# Nanobody substitutions against a bacterial nucleotidyl transferase domain

The target, a bacterial polymerase nucleotidyl transferase domain-containing protein, poses a mixed chemical problem. Its site combines exposed hydrophobic side chains, a strand with accessible backbone groups, and acidic loops close to basic residues. A binder has to cover the nonpolar surface while accommodating the charges around it. All structures and outcomes here are computed, and none comes from an assay.

Target sequence: MNIDDIINFIKNNKKILKEQYGVVKIGIFGSFVKNNIKDDSDIDIVIEMDKESKTLHNFLELKRYLEKNLQREVDLGIESNLKQAVKKEIKSEIIYAY

Starting nanobody: QVQLQESGGGLVQPGGSLRLSCAASGSNFSRYAIGWYRQPPGKQREWVATIFSLGSTFYADSVKGRFAISRDNAKNTVYLQMNDLKPEDTAVYYCNALLRDGESWGQGTQVTVSS

The two are predicted to dock like this:
């Protein structure tokens, strides 16, 4: 699995992500973007969610949905909740899937 | 396996503040979601707050605006800042690491809010 496979999955499933989970923006960063992929590498994903969808239950269900469909562990974060230092570090490497 | 140790509990008057700590030992702390739960006297354990690996936070309605969860991955520690404490916040507080195959729990720290 490579970054193109992840992007294609996201593009093919945008309706579900929006309608079931309230996802309005989604991007990939970390090892899959940097071509430093190991057998146990997590997929690092950053999203933005509708305010009404920002619940623990929805966030966990989205994480599980992504992990099931990508057959790999997902490290999920909400972009607006990232600390400024972290956001600055990853901003130049995020690939948004639209 | 991750091992968790809570600290910072105690006796406090209504309106007071406490900060609980959850120190983790073991590998990969930075990848775990850490939650706080509490068990009031004679009641079932209830969820309080959760912080995810990238810093996203969620709170139970009963503590929103009064409690703040944060993490320091360099110290392998999660904090629960509890402000404006009320008698109903009296409980044993537990931290929990959400694992892919289950959960890991600490031993608990007692918080008592009493005049």
């Amino acid at each position: 699995m490579n970054i193109d496979d992840i992007i294609n999955f996201i593009k093919n499933n945008k309706k579900i992500l929006k309608e079931q989970y309230g996802v309005v923006k989604i991007g990939i960063f970390g090892s899959f973007v940097k071509n430093n992929i190991k057998d146990d590498s997590d997929i690092d994903i950053v999203i933005e969610m509708d305010k009404e969808s920002k619940t623990l239950h929805n966030f966990l269900e989205l994480k599980r949905y992504l992990e099931k469909n990508l057959q790999r562990e997902v490290d999920l974060g909400i972009e607006s909740n990232l600390k400024q230092a972290v956001k600055k570090e990853i901003k130049s490497e995020i690939i948004y899937a639209y | 396996q991750v091992q968790l140790q809570e600290s910072g509990g105690g006796l406090v008057q209504p309106g007071g503040s406490l900060r609980l700590s959850c120190a983790a030992s073991g590998s990969n702390f930075s990848r775990y979601a850490i939650g706080w739960y509490r068990q009031p006297p004679g009641k079932q354990r209830e969820w309080v707050a959760t912080i995810f690996s990238l810093g996203s936070t969620f709170y139970a309605d009963s503590v929103k605006g009064r409690f703040a969860i944060s993490r320091d991955n360099a110290k392998n520690t999660v904090y629960l800042q509890m402000n404006d404490l009320k008698p109903e916040d009296t409980a044993v507080y537990y931290c929990n690491a959400l694992l892919r195959d289950g959960e890991s729990w600490g031993q608990g720290t007692q918080v008592t809010v009493s005049s």

Residues are numbered sequentially along each chain, not by an antibody scheme. Each candidate carries substitutions in the nanobody and is compared with the baseline, the best design up to that point.

## 1. Phe52→Leu

Phe52, in CDR2, rests against the target's helical Leu56, Phe59 and Leu60. The predicted effect of leucine is strongly negative, and the baseline stands. No reliable binding arrangement emerges, suggesting that a smaller aliphatic group covers this patch poorly.

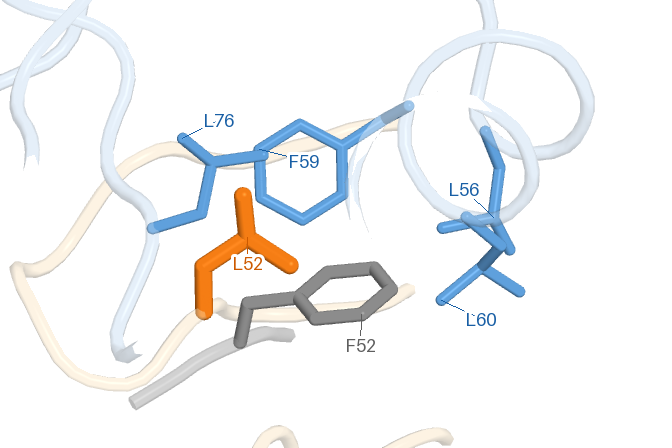
Phe52→Leu beside target Leu56, Phe59, Leu60 and Leu76, with the old side chain gray, the new one orange and target residues blue. Throughout, dashed lines are the polar contacts of just the one model drawn; some don't hold up in repeat predictions, and the text doesn't count them.

## 2. Ser53→Thr

Ser53, also in CDR2, hydrogen-bonds to Asp75 on a target strand. Threonine leaves predicted binding essentially unchanged and is not adopted. It makes the same bond, and its extra methyl appears to add nothing.

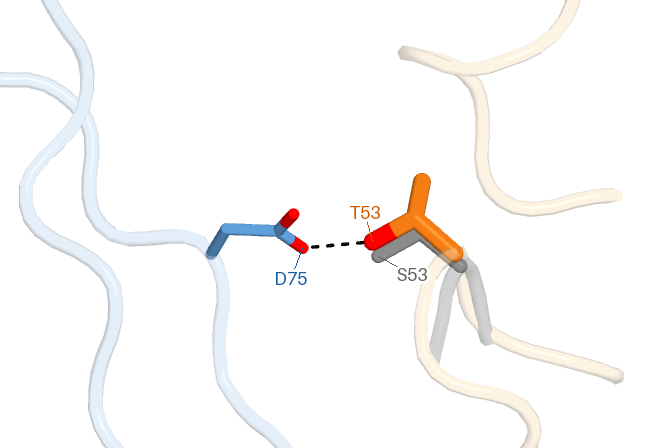
Ser53→Thr with target Asp75.

## 3. Ser53→Glu

An acid now replaces the hydroxyl that bonds to target Asp75. This is predicted to improve binding and becomes the baseline. Glu53 forms a salt bridge with target Lys63, despite lying near the like-charged Asp75. Elsewhere, binder Leu98 meets target Leu60 and binder Arg100 pairs with target Glu67, so the gain need not come from the Lys63 bridge itself.

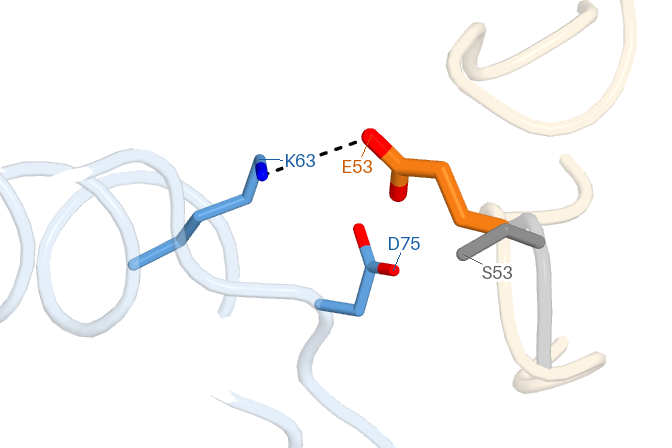
Ser53→Glu with target Lys63 and Asp75.

## 4. Leu98→Met

Leu98, in CDR3, touches target Leu60. Methionine is computed to be neutral, so leucine stays. The Leu60 contact persists while binder Arg100 loses its bridge to target Glu67; either hydrophobic residue seems adequate here.

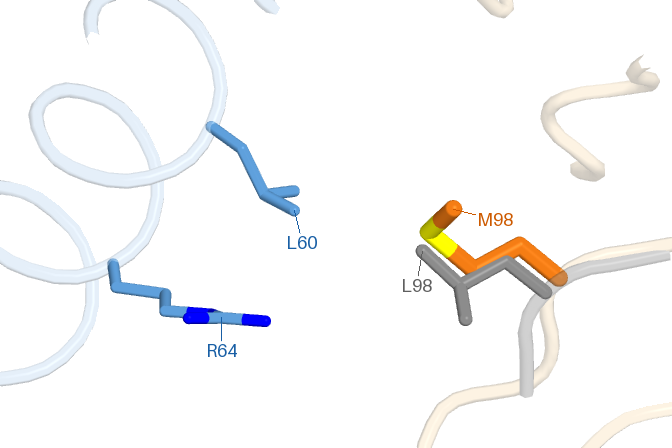
Leu98→Met with target Leu60 and Arg64.

## 5. Phe52→Glu

In the current baseline, Phe52 contacts target Leu56, Phe59 and Lys63. Glutamate is computed to be highly unfavorable and is discarded. The complex cannot be placed reliably, probably because the ring is gone and a charge faces largely nonpolar surface.

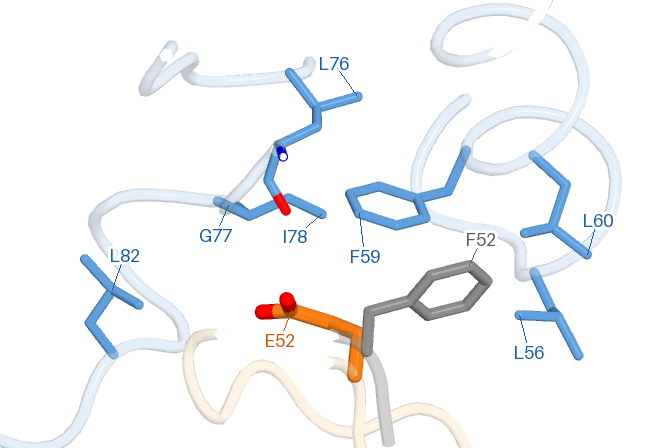
Phe52→Glu amid target Leu56, Phe59, Leu60 and their neighbors.

## 6. Gly55→Leu + Phe58→Leu

In CDR2, Gly55 grazes target Asn81, while Phe58 lies against target Thr55, Leu56 and Phe59. The pair is predicted to impair binding and is dropped. Binder Leu55 makes only glancing contacts, and Leu58 shifts to target Lys54, Phe59 and Ile78. Binder Thr57 gains a backbone hydrogen bond to Asn81, but Ser56 leaves Phe59. Lost aromatic coverage may contribute, although the substitutions cannot be separated.

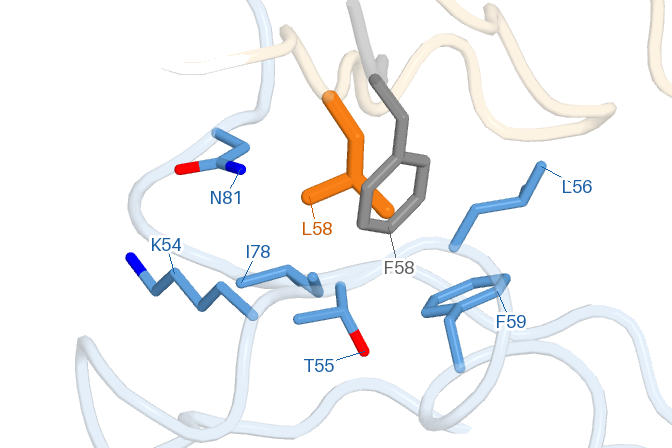
Phe58→Leu with target Lys54, Thr55, Leu56, Phe59, Ile78 and Asn81.

## 7. Phe58→Asn

Here Phe58 alone changes, from its place against target Thr55, Leu56 and Phe59. The predicted effect is sharply negative, and phenylalanine remains. No dependable pose is found; a small polar amide is probably a poor cover for hydrophobic side chains.

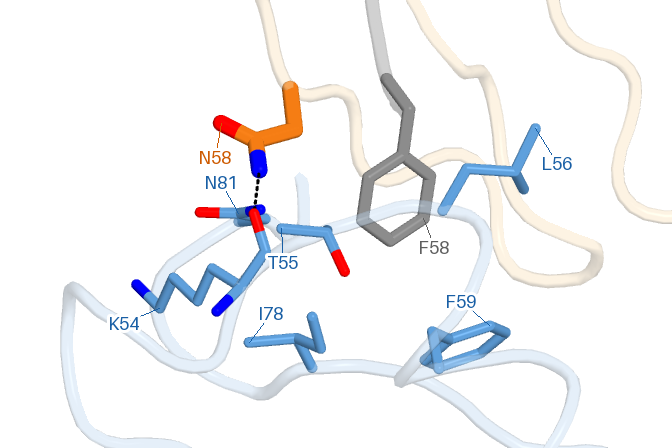
Phe58→Asn near target Thr55, Leu56 and Phe59.

## 8. Phe52→Ile

Isoleucine replaces the ring that meets target Leu56, Phe59 and Lys63. It is predicted to impair binding severely and is rejected. As with leucine, the binding arrangement becomes uncertain, implying that hydrophobicity without the ring's broad, flat shape is insufficient.

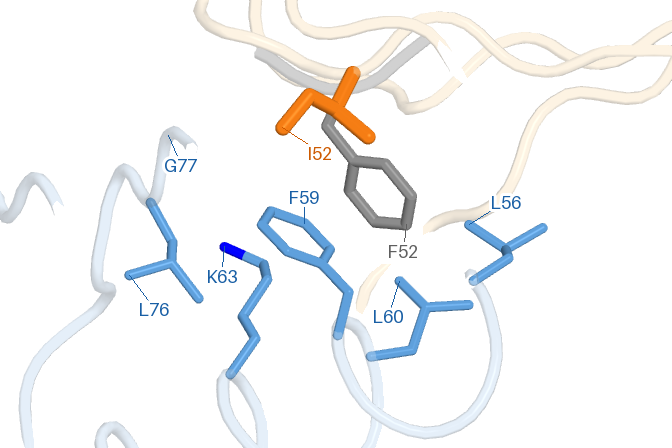
Phe52→Ile near target Leu56, Phe59, Leu60 and Lys63.

## 9. Ser56→Phe

Ser56, in CDR2, touches target Phe59 and hydrogen-bonds to the backbone of target Ile78. Phenylalanine is computed to be very unfavorable, so the baseline holds. No convincing complex results. The ring cannot supply a side-chain hydrogen bond and may crowd the strand.

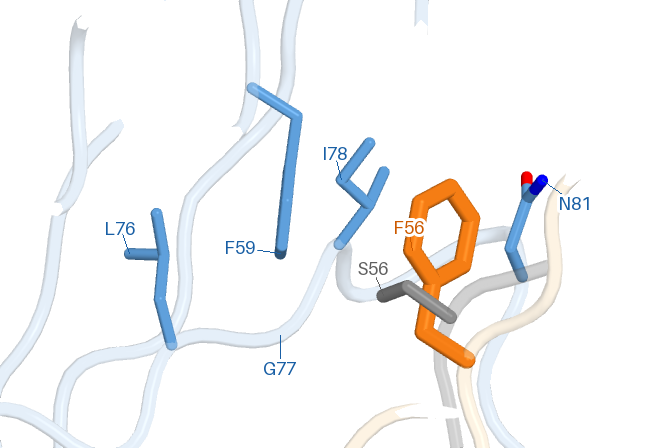
Ser56→Phe near target Phe59, Ile78 and Asn81.

## 10. Ser56→Asp + Leu99→Arg

Ser56 contacts target Phe59 and the Ile78 backbone, whereas Leu99, in CDR3, has no stable partner. The predicted effect is positive, and both substitutions are carried forward.

Asp56 keeps the backbone bond, fits against target Phe59, Gly77 and Ile78, and hydrogen-bonds to Asn81. Arg99 bridges to target Asp42 and touches Glu73, while binder Arg31 gains a bridge to target Asp40. Binder Leu98 and Arg100 lose their respective links to target Leu60 and Glu67. Added polar contacts plausibly explain the gain, but neither substitution can be credited alone.

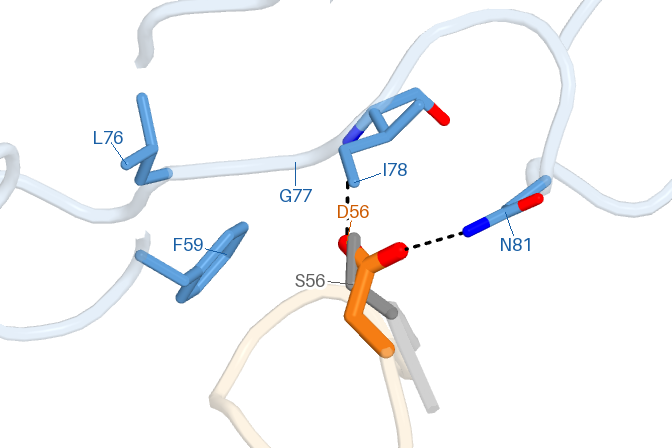
Ser56→Asp with target Phe59, Leu76, Gly77, Ile78 and Asn81.

## 11. Asp56→Asn

Binder Asp56 hydrogen-bonds to target Asn81 and the Ile78 backbone. Its amide counterpart makes no appreciable predicted difference, and aspartate is retained. Asn56 preserves the backbone bond but loses Asn81 and Phe59, suggesting that compact hydrogen-bonding capacity matters more than charge.

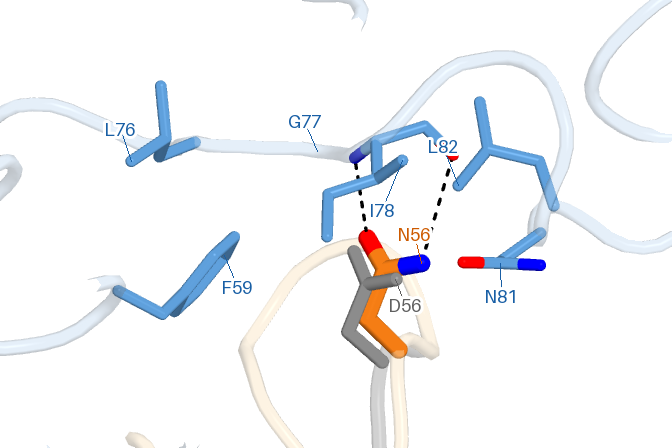
Asp56→Asn near target Phe59, Gly77, Ile78 and Asn81.

## 12. Arg31→Asn

Arg31, in CDR1, forms salt bridges with the target's loop residues Asp40 and Asp42 and hydrogen-bonds to the Asp40 backbone. Asparagine is computed to be unfavorable and is set aside. It only brushes target Asp42 and Asp75, presumably lacking the reach and charge to engage the loop.

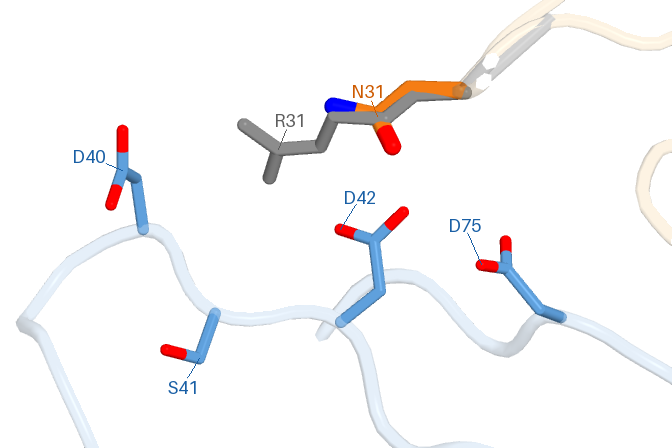
Arg31→Asn with target Asp40, Ser41, Asp42 and Asp75.

## 13. Phe52→Tyr + Leu98→Glu

Phe52 now covers target Leu56, Phe59, Leu60 and Lys63, while Leu98 lightly touches target Leu60 and Arg64. Together the substitutions are predicted to impair binding greatly, and neither is kept. Tyr52 loses Leu60, and Glu98 finds no steady partner. A hydroxyl or an acid may be costly near Leu60, but their individual effects are unresolved.

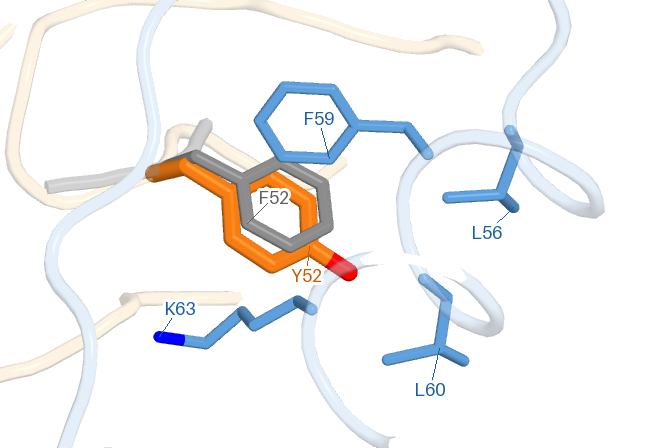
Phe52→Tyr with target Leu56, Phe59, Leu60 and Lys63.

## 14. Glu53→Gly

Glu53 pairs with target Lys63 but sits close to the target's acidic Glu73 and Asp75. With glycine, the predicted effect is negligible, and the baseline is unchanged. Gly53 makes no lasting contact; binder Leu98 regains target Leu60, and Arg31 releases target Asp40. The Lys63 bridge thus appears dispensable, perhaps because nearby repulsion offsets it.

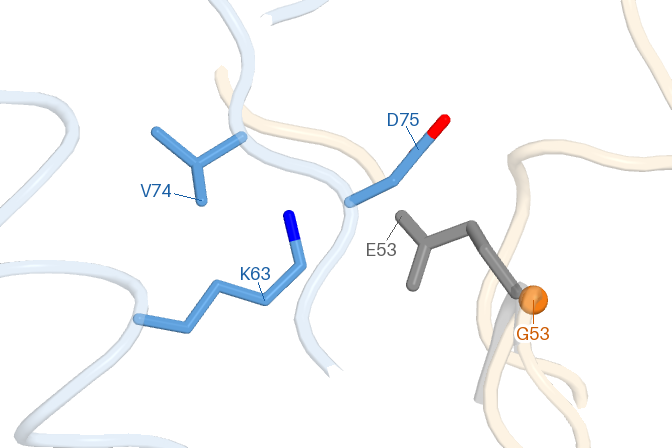
Glu53→Gly with target Lys63, Val74 and Asp75.

## 15. Arg31→Val + Glu53→Asp

Arg31 engages target Asp40 and Asp42, and Glu53 reaches target Lys63. The combination is computed to be strongly unfavorable and is not retained. No trustworthy pose remains. Losing arginine's charge would fit candidate 12, although the shorter acid near target Asp75 may also contribute.

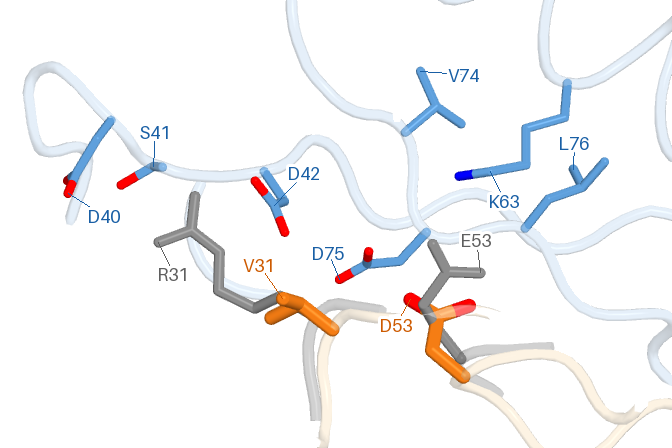
Arg31→Val + Glu53→Asp near target Asp40, Asp42, Lys63 and Asp75.

## 16. Phe58→Ile

A branched side chain replaces the ring lying on target Thr55, Leu56 and Phe59. A large negative effect is predicted, and Phe58 stays. Ile58 retains Thr55 and Leu56 but loses Phe59. Binder Asp56 and Thr57 gain contacts around target Asn81, while Arg31 loses target Asp40 and Phe52 loses target Leu60. The ring may therefore help orient the whole interface.

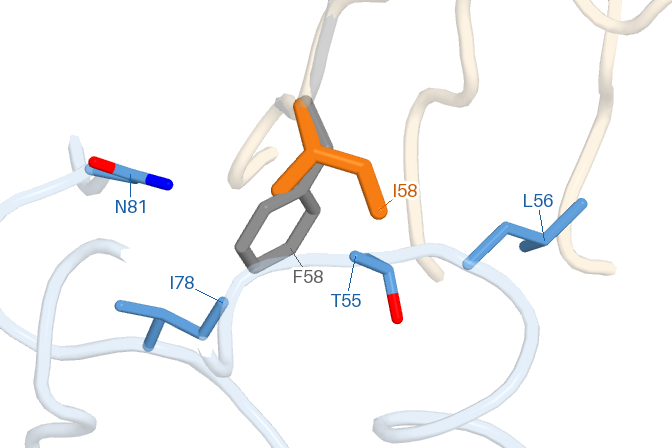
Phe58→Ile with target Thr55, Leu56, Ile78 and Asn81, the old binder superimposed on the new pose.

## 17. Ala33→Val

Ala33, in CDR1, has no consistent target contact. Valine is predicted to improve binding and enters the baseline. It reaches target Lys63, probably filling space beside the lysine's aliphatic stem. The gain comes even though binder Arg99 loses its bridge to target Asp42, and Arg100 loses target Gln71 and a backbone hydrogen bond to Glu73.

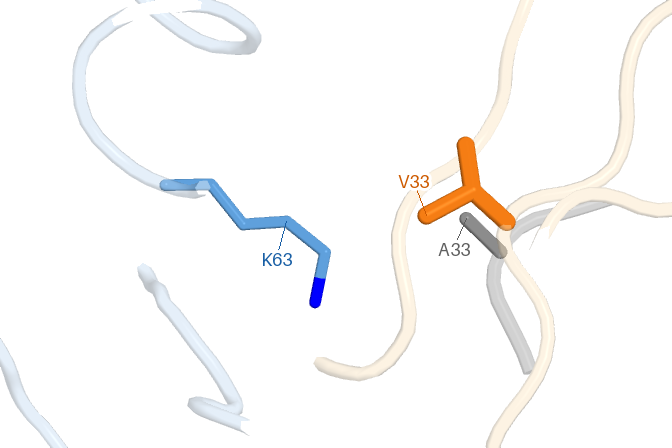
Ala33→Val with target Lys63.

## 18. Leu54→Tyr

Leu54, in CDR2, nestles against target Phe29, Asp75, Leu76 and Gly77. Tyrosine is computed to be highly unfavorable, so leucine is kept. Tyr54 hydrogen-bonds to target Asp44 and reaches Leu82 but leaves Gly77, while binder Arg31 moves from target Asp40 to Asp44 and Asp75. The new contacts do not explain the loss, though the larger ring may distort the fit.

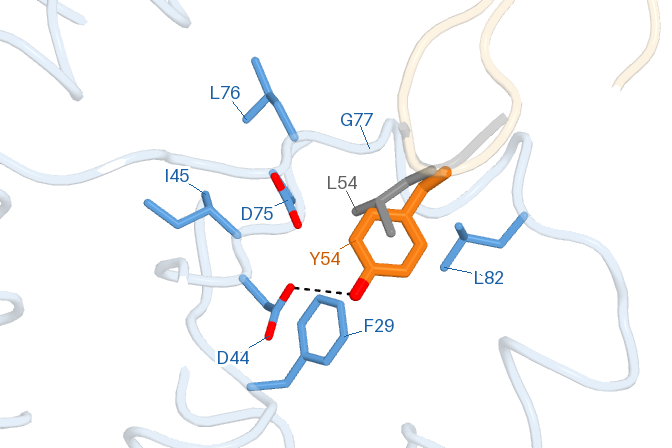
Leu54→Tyr near target Phe29, Asp44, Asp75, Leu76, Gly77 and Leu82.

## What the predictions favor

The best design is candidate 17, which carries Ala33→Val + Ser53→Glu + Ser56→Asp + Leu99→Arg. Its interface is modelled with confidence, and its predicted binding is far better than that of the starting nanobody.

Final nanobody: QVQLQESGGGLVQPGGSLRLSCAASGSNFSRYVIGWYRQPPGKQREWVATIFELGDTFYADSVKGRFAISRDNAKNTVYLQMNDLKPEDTAVYYCNALRRDGESWGQGTQVTVSS

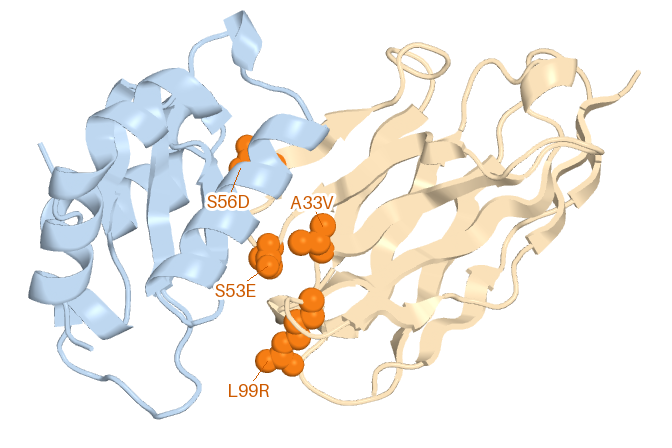
The final complex, with the target pale blue, the binder pale orange and side chains that differ from the start as orange spheres.

The predictions favor an interface centered on CDR2. Binder Phe52 and Phe58 cover target Leu56 and Phe59, with framework Trp47 and CDR2 Thr50 also touching Leu56. Leucine suits binder position 54, against target Phe29 and the strand, and position 56 takes a small hydrogen-bonding residue, such as aspartate or asparagine, facing the target's Ile78 backbone.

Around this core, the predictions favor binder Arg31 for target Asp40 and Asp42, and Val33 beside target Lys63. Binder Arg99 ends up paired with target Glu73, though its separate value is untested. Positions 53 and 98 are more permissive, with glycine matching glutamate at the former and methionine matching leucine at the latter.

The changes to avoid, by these predictions, are aliphatic or polar replacements for either phenylalanine, bulky rings at binder positions 54 and 56, and loss of the long, positively charged side chain at position 31.